An arginine, set among leucines on a helix, was the most distinctive residue at this site on a tetratricopeptide repeat family protein from Orientia tsutsugamushi. A nanobody (VHH) was modelled against the site and mutated one candidate at a time, each compared with the best design so far, called the parent sequence. All structures and binding outcomes described here were computational estimates, and none was measured.

Target sequence: MKNMCKKLAIILSLILLNTPAIVAEQSIQQNPIQDRAILAKEYFNIGSSFLRLKKYHEAIENFDIAIKYDPSYASAYNSKGIALADLESH

Starting nanobody: QVQLVESGGGLVQAGGSLRLSCTASGYSLSGYDLAWYRQAPGKERELVAAILVPGITYYADSVKGRFTISRDNTKNTVSLQMDSLKPEDTAVYYCNADLIPPGTVEGRDFWGQGTQVTVSS

Predicted complex (target, then binder):
Amino acid sequence: MKNMCKKLAIILSLILLNTPAIVAEQSIQQNPIQDRAILAKEYFNIGSSFLRLKKYHEAIENFDIAIKYDPSYASAYNSKGIALADLESH
Amino acid sequence: QVQLVESGGGLVQAGGSLRLSCTASGYSLSGYDLAWYRQAPGKERELVAAILVPGITYYADSVKGRFTISRDNTKNTVSLQMDSLKPEDTAVYYCNADLIPPGTVEGRDFWGQGTQVTVSS
Repeated sequence: MKNMCKKLAIILSLILLNTPAIVAEQSIQQNPIQDRAILAKEYFNIGSSFLRLKKYHEAIENFDIAIKYDPSYASAYNSKGIALADLESH
Repeated sequence: QVQLVESGGGLVQAGGSLRLSCTASGYSLSGYDLAWYRQAPGKERELVAAILVPGITYYADSVKGRFTISRDNTKNTVSLQMDSLKPEDTAVYYCNADLIPPGTVEGRDFWGQGTQVTVSS
């Protein structure tokens, strides 16, 4: 009795070839980049909270950390500029 | 619509403890930065402690090590545990809730009516 199903073997080969390893590899490669973006946003939000509390040194520190994780974070640069200007005003 | 109600104030001897609580009605405090401010007679209102949405805390230098801020989102409450109280801590204490939308520095905030804390020597 042979239960070899050539159709099943072909279907399993196509499934294995087309999906699991490629998706897993791409997911692993994307997580470190997304983690940096998530951290940049988190530190920006913390800096914004300190800016509203008028804790300008603490705000700047957190905006700098946001910029470290995302050097192109336009909002963090702008908000750091606001905090610096407020710190310099009497 | 949003109402913040402080409680737990009163008269206490120096070295004693009080626990302030602030409960919101009509709105969830989750997603808000929460703070306690105080104002003594003839002085400006000052920030005492804050607890930010991610759980980061801030304390004024004058209260570090003596005061502890905490939040309980399930009870919709922010609290201030005040230990080793000094006469200089005498003030009206105000609860503040501040929403800062993501990607901005502008927000909306709400204040309680205040609760008196008096520390006698």

Residues are numbered sequentially along each chain, without an antibody numbering scheme. In the starting model, the arginine, target R52, formed a salt bridge with binder D98 and a hydrogen bond with the backbone of binder G107, both in CDR3. Binder D33 in CDR1 hydrogen-bonded to target S49. CDR2 and framework residue L47 together covered target I46, F50, L53 and K55.

## Candidate 1: G103Y and R108E

The CDR3 mutations G103Y and R108E were together predicted to be advantageous. The glycine had only grazed target F44 and N45, whereas the tyrosine lay against target K41 and N45 and made a backbone hydrogen bond to N45. Binder Y58 also gained contact with target E58.

Position 108 stayed at the margin of target R52, although removing a positive charge near that arginine may have helped. The gain could not be assigned to either mutation alone, and both entered the parent sequence.

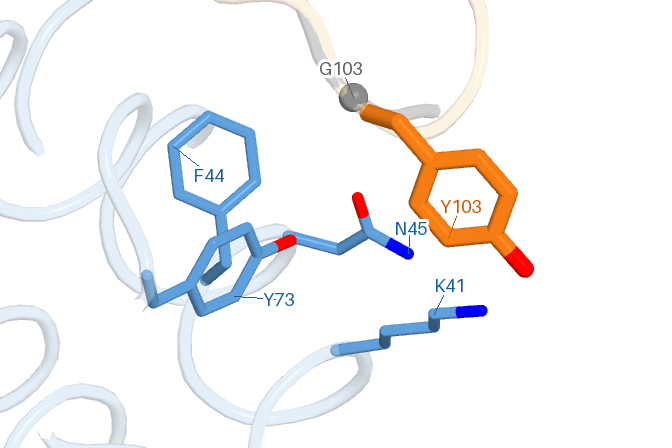
G103Y with target K41, F44, N45 and Y73, showing the old side chain in gray, the new one in orange and target residues in blue. Only one of the repeated predictions is pictured each time, with dashes for its possible hydrogen bonds; some don't hold up in repeat predictions, and the text doesn't count them.

## Candidate 2: D33N

D33N, in CDR1, ranked higher and was carried forward. Both the aspartate and the asparagine hydrogen-bonded to target S49, so the contacts did not explain the gain. One possibility was that a neutral amide cost less to shield from water than a carboxylate, while still pairing with the serine hydroxyl.

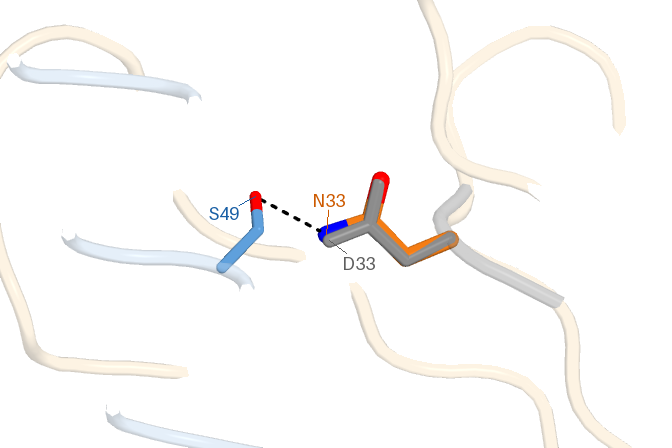
D33N beside target S49, with the old binder laid onto the new pose.

## Candidate 3: Y103I

The calculation disfavored Y103I. Isoleucine found no steady contact with the target, giving up the tyrosine's packing against target K41 and N45 and its backbone hydrogen bond. Further along CDR3, the backbone hydrogen bonds from binder T104 to target S48 and from binder G107 to target R52 also disappeared. Isoleucine branches close to the main chain, and this may have restricted the shape the loop could adopt. Y103 was retained.

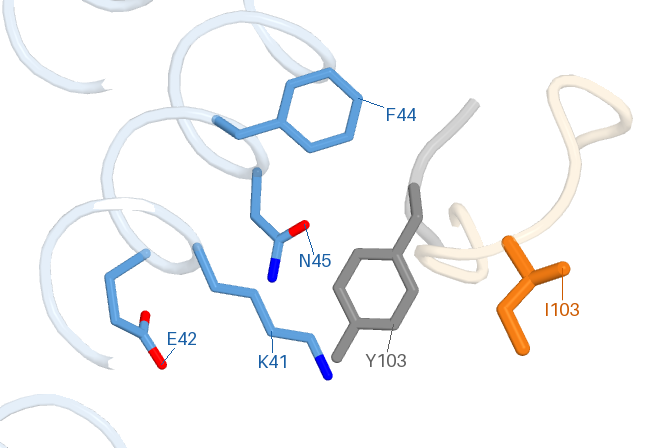
Y103I with target K41, E42, F44 and N45.

## Candidate 4: P101R and V105T

Combining P101R and V105T in CDR3 gave a candidate that ranked higher, and it became the parent sequence. Neither proline nor arginine at 101 touched the target consistently, and threonine at 105 rested against target S48 and L51 just as valine had.

Threonine has nearly the shape of valine but carries a hydroxyl, which might have suited this partly polar patch. Replacing the proline could also have relaxed the loop. The contacts offered no way to choose between these ideas.

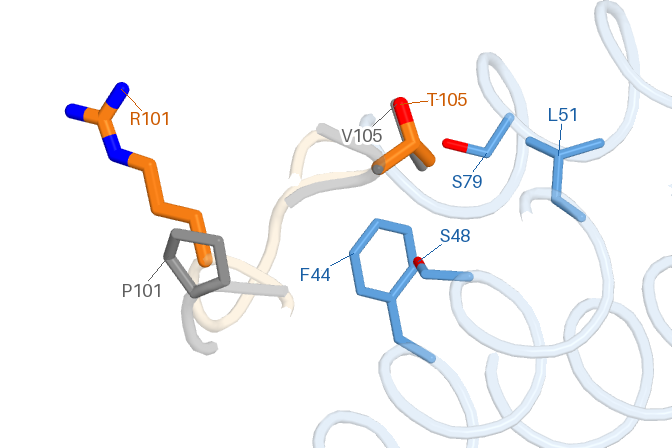
V105T and P101R with target F44, S48, L51 and S79.

## Candidate 5: Y58E

Y58E, in CDR2, was predicted to be damaging. The tyrosine had lain against target F50, K55 and E58 and hydrogen-bonded to K55. The glutamate still touched F50 and K55 and formed a salt bridge with the lysine, but it also brought its negative charge close to target E58, and the pose shifted.

Repulsion and the loss of the aromatic ring probably outweighed the new ion pair, a reminder to check every neighbor of an added charge. The tyrosine stayed.

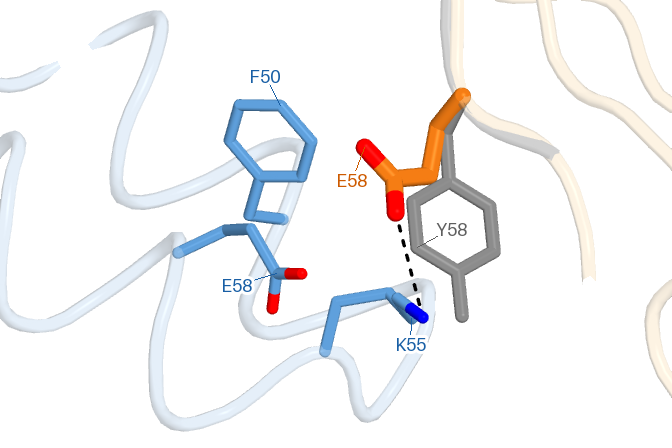
Y58E with target F50, K55 and E58, the old binder laid onto the new pose.

## Candidate 6: N33R and P102R

With N33R in CDR1 and P102R in CDR3, the design ranked far lower. No reliable binding pose emerged, so the new contacts could not be read. In the parent sequence, N33 had hydrogen-bonded to target S49, while P102 had only brushed target N45.

A long, charged arginine may not have fitted where the compact asparagine sat, but the loss of the proline could also have contributed. Neither mutation was kept.

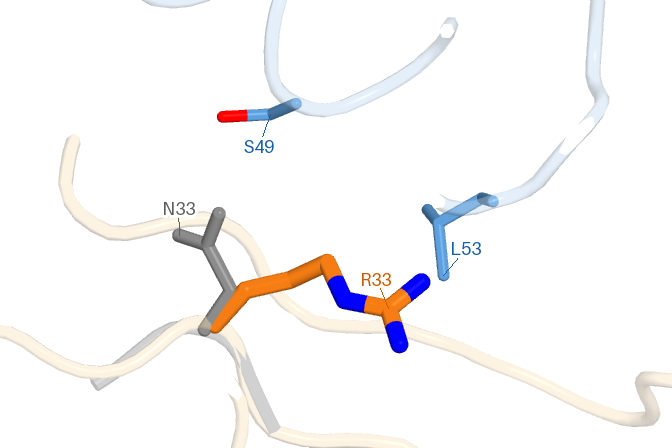
N33R near target S49 and L53, with the variant laid onto the earlier design's pose.

## Candidate 7: L52I and Y103G

L52I in CDR2 and Y103G in CDR3 were jointly predicted to be tolerated, with little change in rank. Binder L52 had packed against target S49 and F50, and the isoleucine kept S49 while trading F50 for L53. Glycine at 103 lost the tyrosine's packing but preserved the backbone hydrogen bond to target N45.

Set beside Y103I, this suggested that backbone placement at 103 mattered more than side-chain bulk, although L52I might have masked a loss. The parent sequence was unchanged.

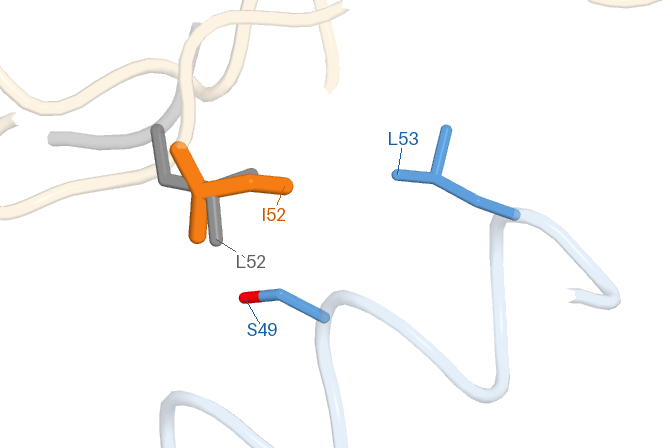
L52I with target S49 and L53, the old binder laid onto the new pose.

## Candidate 8: P102T and Y103T

The CDR3 pair P102T and Y103T was disfavored by the calculation and dropped. The slight contact at 102 moved from target N45 to F44. Threonine at 103 lost the tyrosine's hold on target K41 and N45 and merely skimmed S75.

Binder T104 also lost its backbone hydrogen bond to target S48, and in CDR2, I56 and Y58 parted from target F50 and E58, respectively. Threonine branches like isoleucine and may have disturbed the loop similarly, though the effect of P102T could not be separated out.

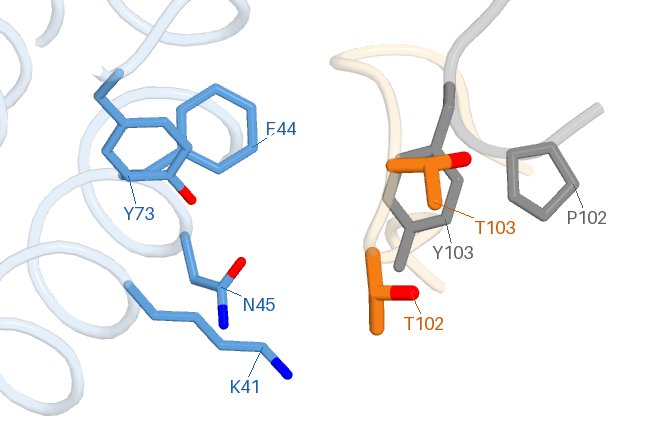
Y103T and P102T with target K41, F44, N45 and Y73.

## Candidate 9: E108Q

E108Q left the ranking essentially unchanged and was not adopted. Glutamine, like glutamate, made only glancing contact with target R52. A negative charge at this CDR3 position therefore seemed unnecessary, despite the nearby arginine.

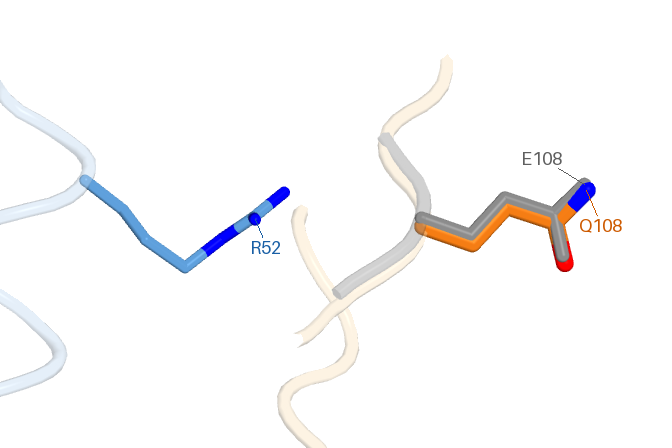
E108Q beside target R52.

## Candidate 10: Y58F and T105G

Y58F in CDR2, paired with T105G in CDR3, ranked lower. Phenylalanine preserved the ring's contacts with target F50, K55 and E58 but lacked the hydroxyl to hydrogen-bond with K55. Glycine at 105 gave up the packing against target S48 and L51, leaving only faint contact with S48 and R52.

Binder Y103 also detached from target N45, and T104 lost its backbone hydrogen bond to target S48. Each mutation removed an interaction, so either could have been responsible, and both were discarded.

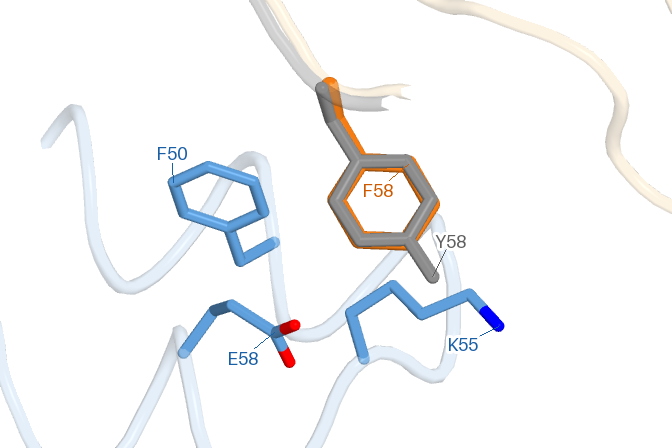
Y58F with target F50, K55 and E58.

## Candidate 11: I56P and E108L

The calculation disfavored I56P in CDR2 combined with E108L in CDR3. Proline touched target I46 and F50 as isoleucine had, and leucine remained at the fringe of target R52, so the contacts left the decline unexplained. Proline may have strained CDR2, or leucine may have been poorly suited to a peripheral position. The parent sequence stood.

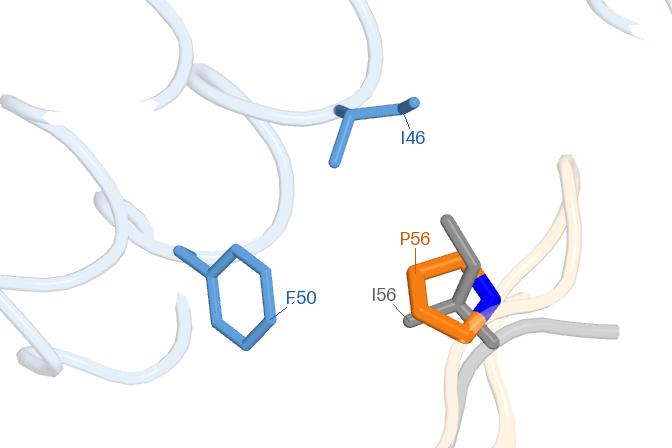
I56P with target I46 and F50, the old binder laid onto the new pose.

## Candidate 12: L52G

L52G was predicted to be severely damaging, and the complex could no longer be modelled with confidence. This CDR2 leucine had rested against target S49 and F50. Removing its side chain probably left a gap in the interface and made the loop more flexible. Since isoleucine had been tolerated in candidate 7, the position appeared to need hydrophobic bulk more than one exact shape. L52 remained.

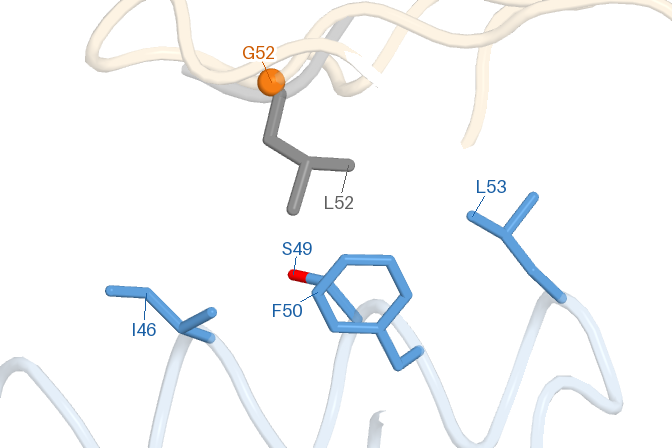
L52G with target I46, S49, F50 and L53, the variant laid onto the earlier design's pose.

## Candidate 13: I100L

I100L, in CDR3, was favored by the calculation and joined the parent sequence. Isoleucine had been lying against target S49 and R52, whereas leucine settled against N45 and S48. The two residues are equal in size, but leucine branches farther from the backbone, which may have let it fit the helix surface more comfortably.

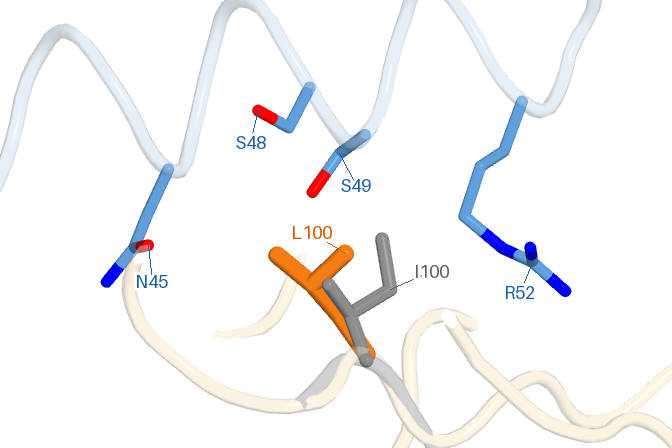
I100L with target N45, S48, S49 and R52, the old binder laid onto the new pose.

## Candidate 14: Y103D and T104I

Changing adjacent CDR3 residues with Y103D and T104I lowered the rank. Aspartate hydrogen-bonded to target Y73 but abandoned K41 and N45. Isoleucine at 104 lost the backbone hydrogen bond to target S48 and only brushed F44 and S48. The new bond apparently did not make up for the loop's weaker attachment along the helix, and neither mutation was carried forward.

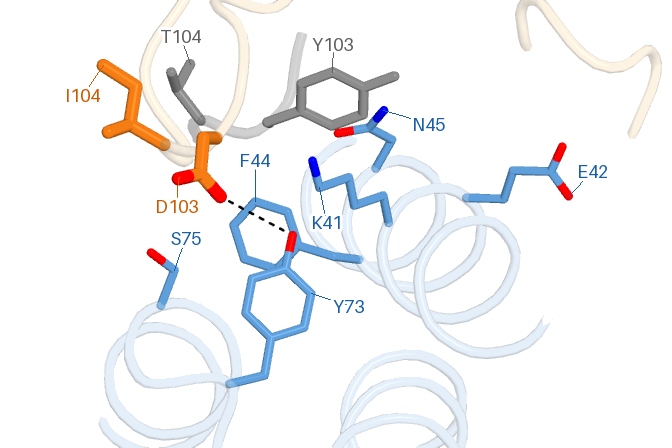
Y103D and T104I with target K41, E42, F44, N45, Y73 and S75.

## Candidate 15: E106A

E106A was predicted to be tolerated, without any clear gain. Both glutamate and alanine sat at the edge of contact with target R52. As at position 108, an acidic CDR3 side chain that formed no salt bridge seemed to contribute little. The parent sequence kept E106.

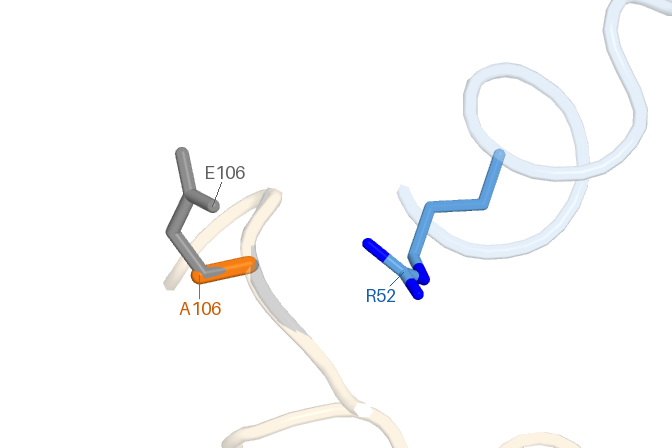
E106A beside target R52.

## Candidate 16: G55L and G107Y

G55L in CDR2 together with G107Y in CDR3 ranked far lower and was rejected. Binder position 55 had no lasting target contact before or after. Tyrosine at 107 leaned against target R52, but the glycine's backbone hydrogen bond to that residue was gone.

Binder D109 gained a salt bridge with target R52, and binder L52 reached target L53. Meanwhile, binder P54, Y58 and L100 lost contact with target I46, E58 and N45, respectively. The new contacts apparently could not offset this rearrangement.

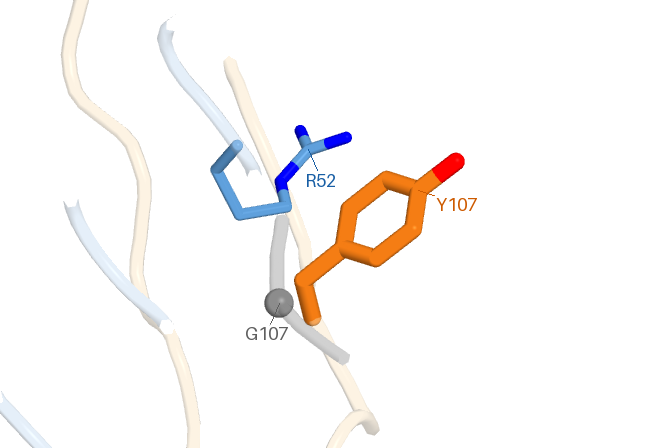
G107Y beside target R52.

## Candidate 17: G107F

On its own, G107F was strongly disfavored by the calculation. Like tyrosine, phenylalanine packed against target R52 at the expense of the backbone hydrogen bond. Binder T104 also lost its backbone bond to target S48, and T105 came away from target S48 and L51.

Aromatic rings often stack well with arginine, but here the loop probably depended on glycine's small size or backbone freedom. A ring at 107 could therefore also have accounted for much of the decline in candidate 16. G107 was retained.

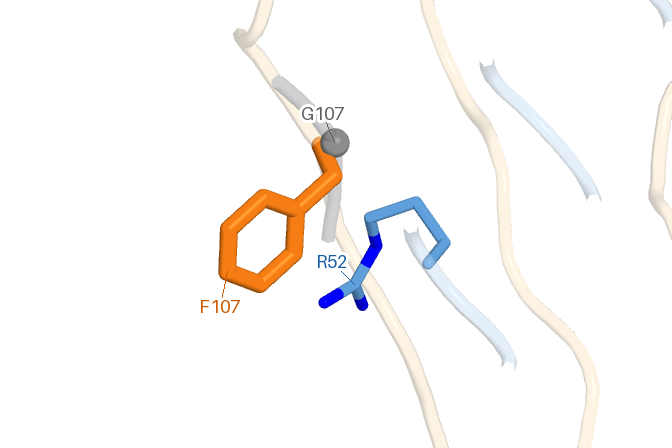
G107F beside target R52, with the old binder laid onto the new pose.

## The final design

Candidate 13 was the best design overall, carrying D33N, I100L, P101R, G103Y, V105T and R108E. It ranked far higher than the starting nanobody, and its interface was predicted with confidence.

Final nanobody: QVQLVESGGGLVQAGGSLRLSCTASGYSLSGYNLAWYRQAPGKERELVAAILVPGITYYADSVKGRFTISRDNTKNTVSLQMDSLKPEDTAVYYCNADLLRPYTTEGEDFWGQGTQVTVSS

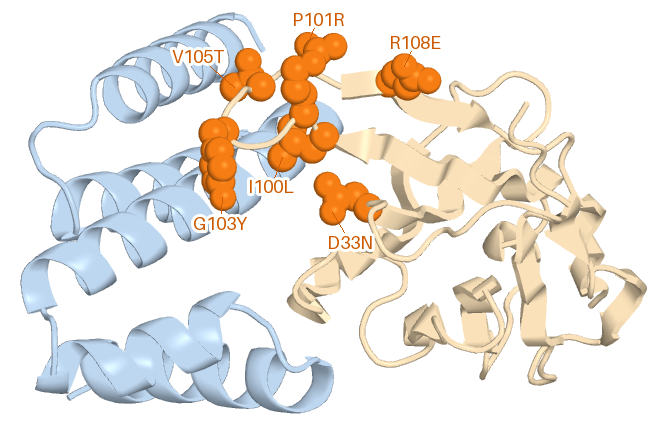
The whole final complex, with the target in pale blue, the binder in pale orange and the side chains that differ from the start as orange spheres.

## What the predictions favored

The predictions favored a CDR3 that held its backbone against the target helix, with hydrogen bonds from binder 103 to target N45, 104 to S48 and 107 to R52. The preferred residues were tyrosine at 103, leucine at 100, glycine at 107 and threonine at 104 and 105, although glycine at 103 was tolerated alongside L52I. Binder D98, never varied, supplied the salt bridge to target R52, while charge at 106 or 108 appeared dispensable.

Around target I46, F50 and L53, the models favored hydrophobic cover from binder L47, A50, L52, P54 and I56, with the clearest evidence for bulk at 52. Target S49 was best matched by a compact, neutral hydrogen-bonding residue at binder 33. Tyrosine at binder 58 offered both a ring for target F50 and a hydroxyl for target K55.

The calculations argued against aromatic rings at binder 107, glycine at 52, an acid at 58 and isoleucine at 103. Arginine at 33 and threonine or aspartate at 103 were also suspect, though each was tried only with another mutation. A new contact was generally not favored when it came at the cost of the backbone hydrogen bonds holding CDR3 to the helix.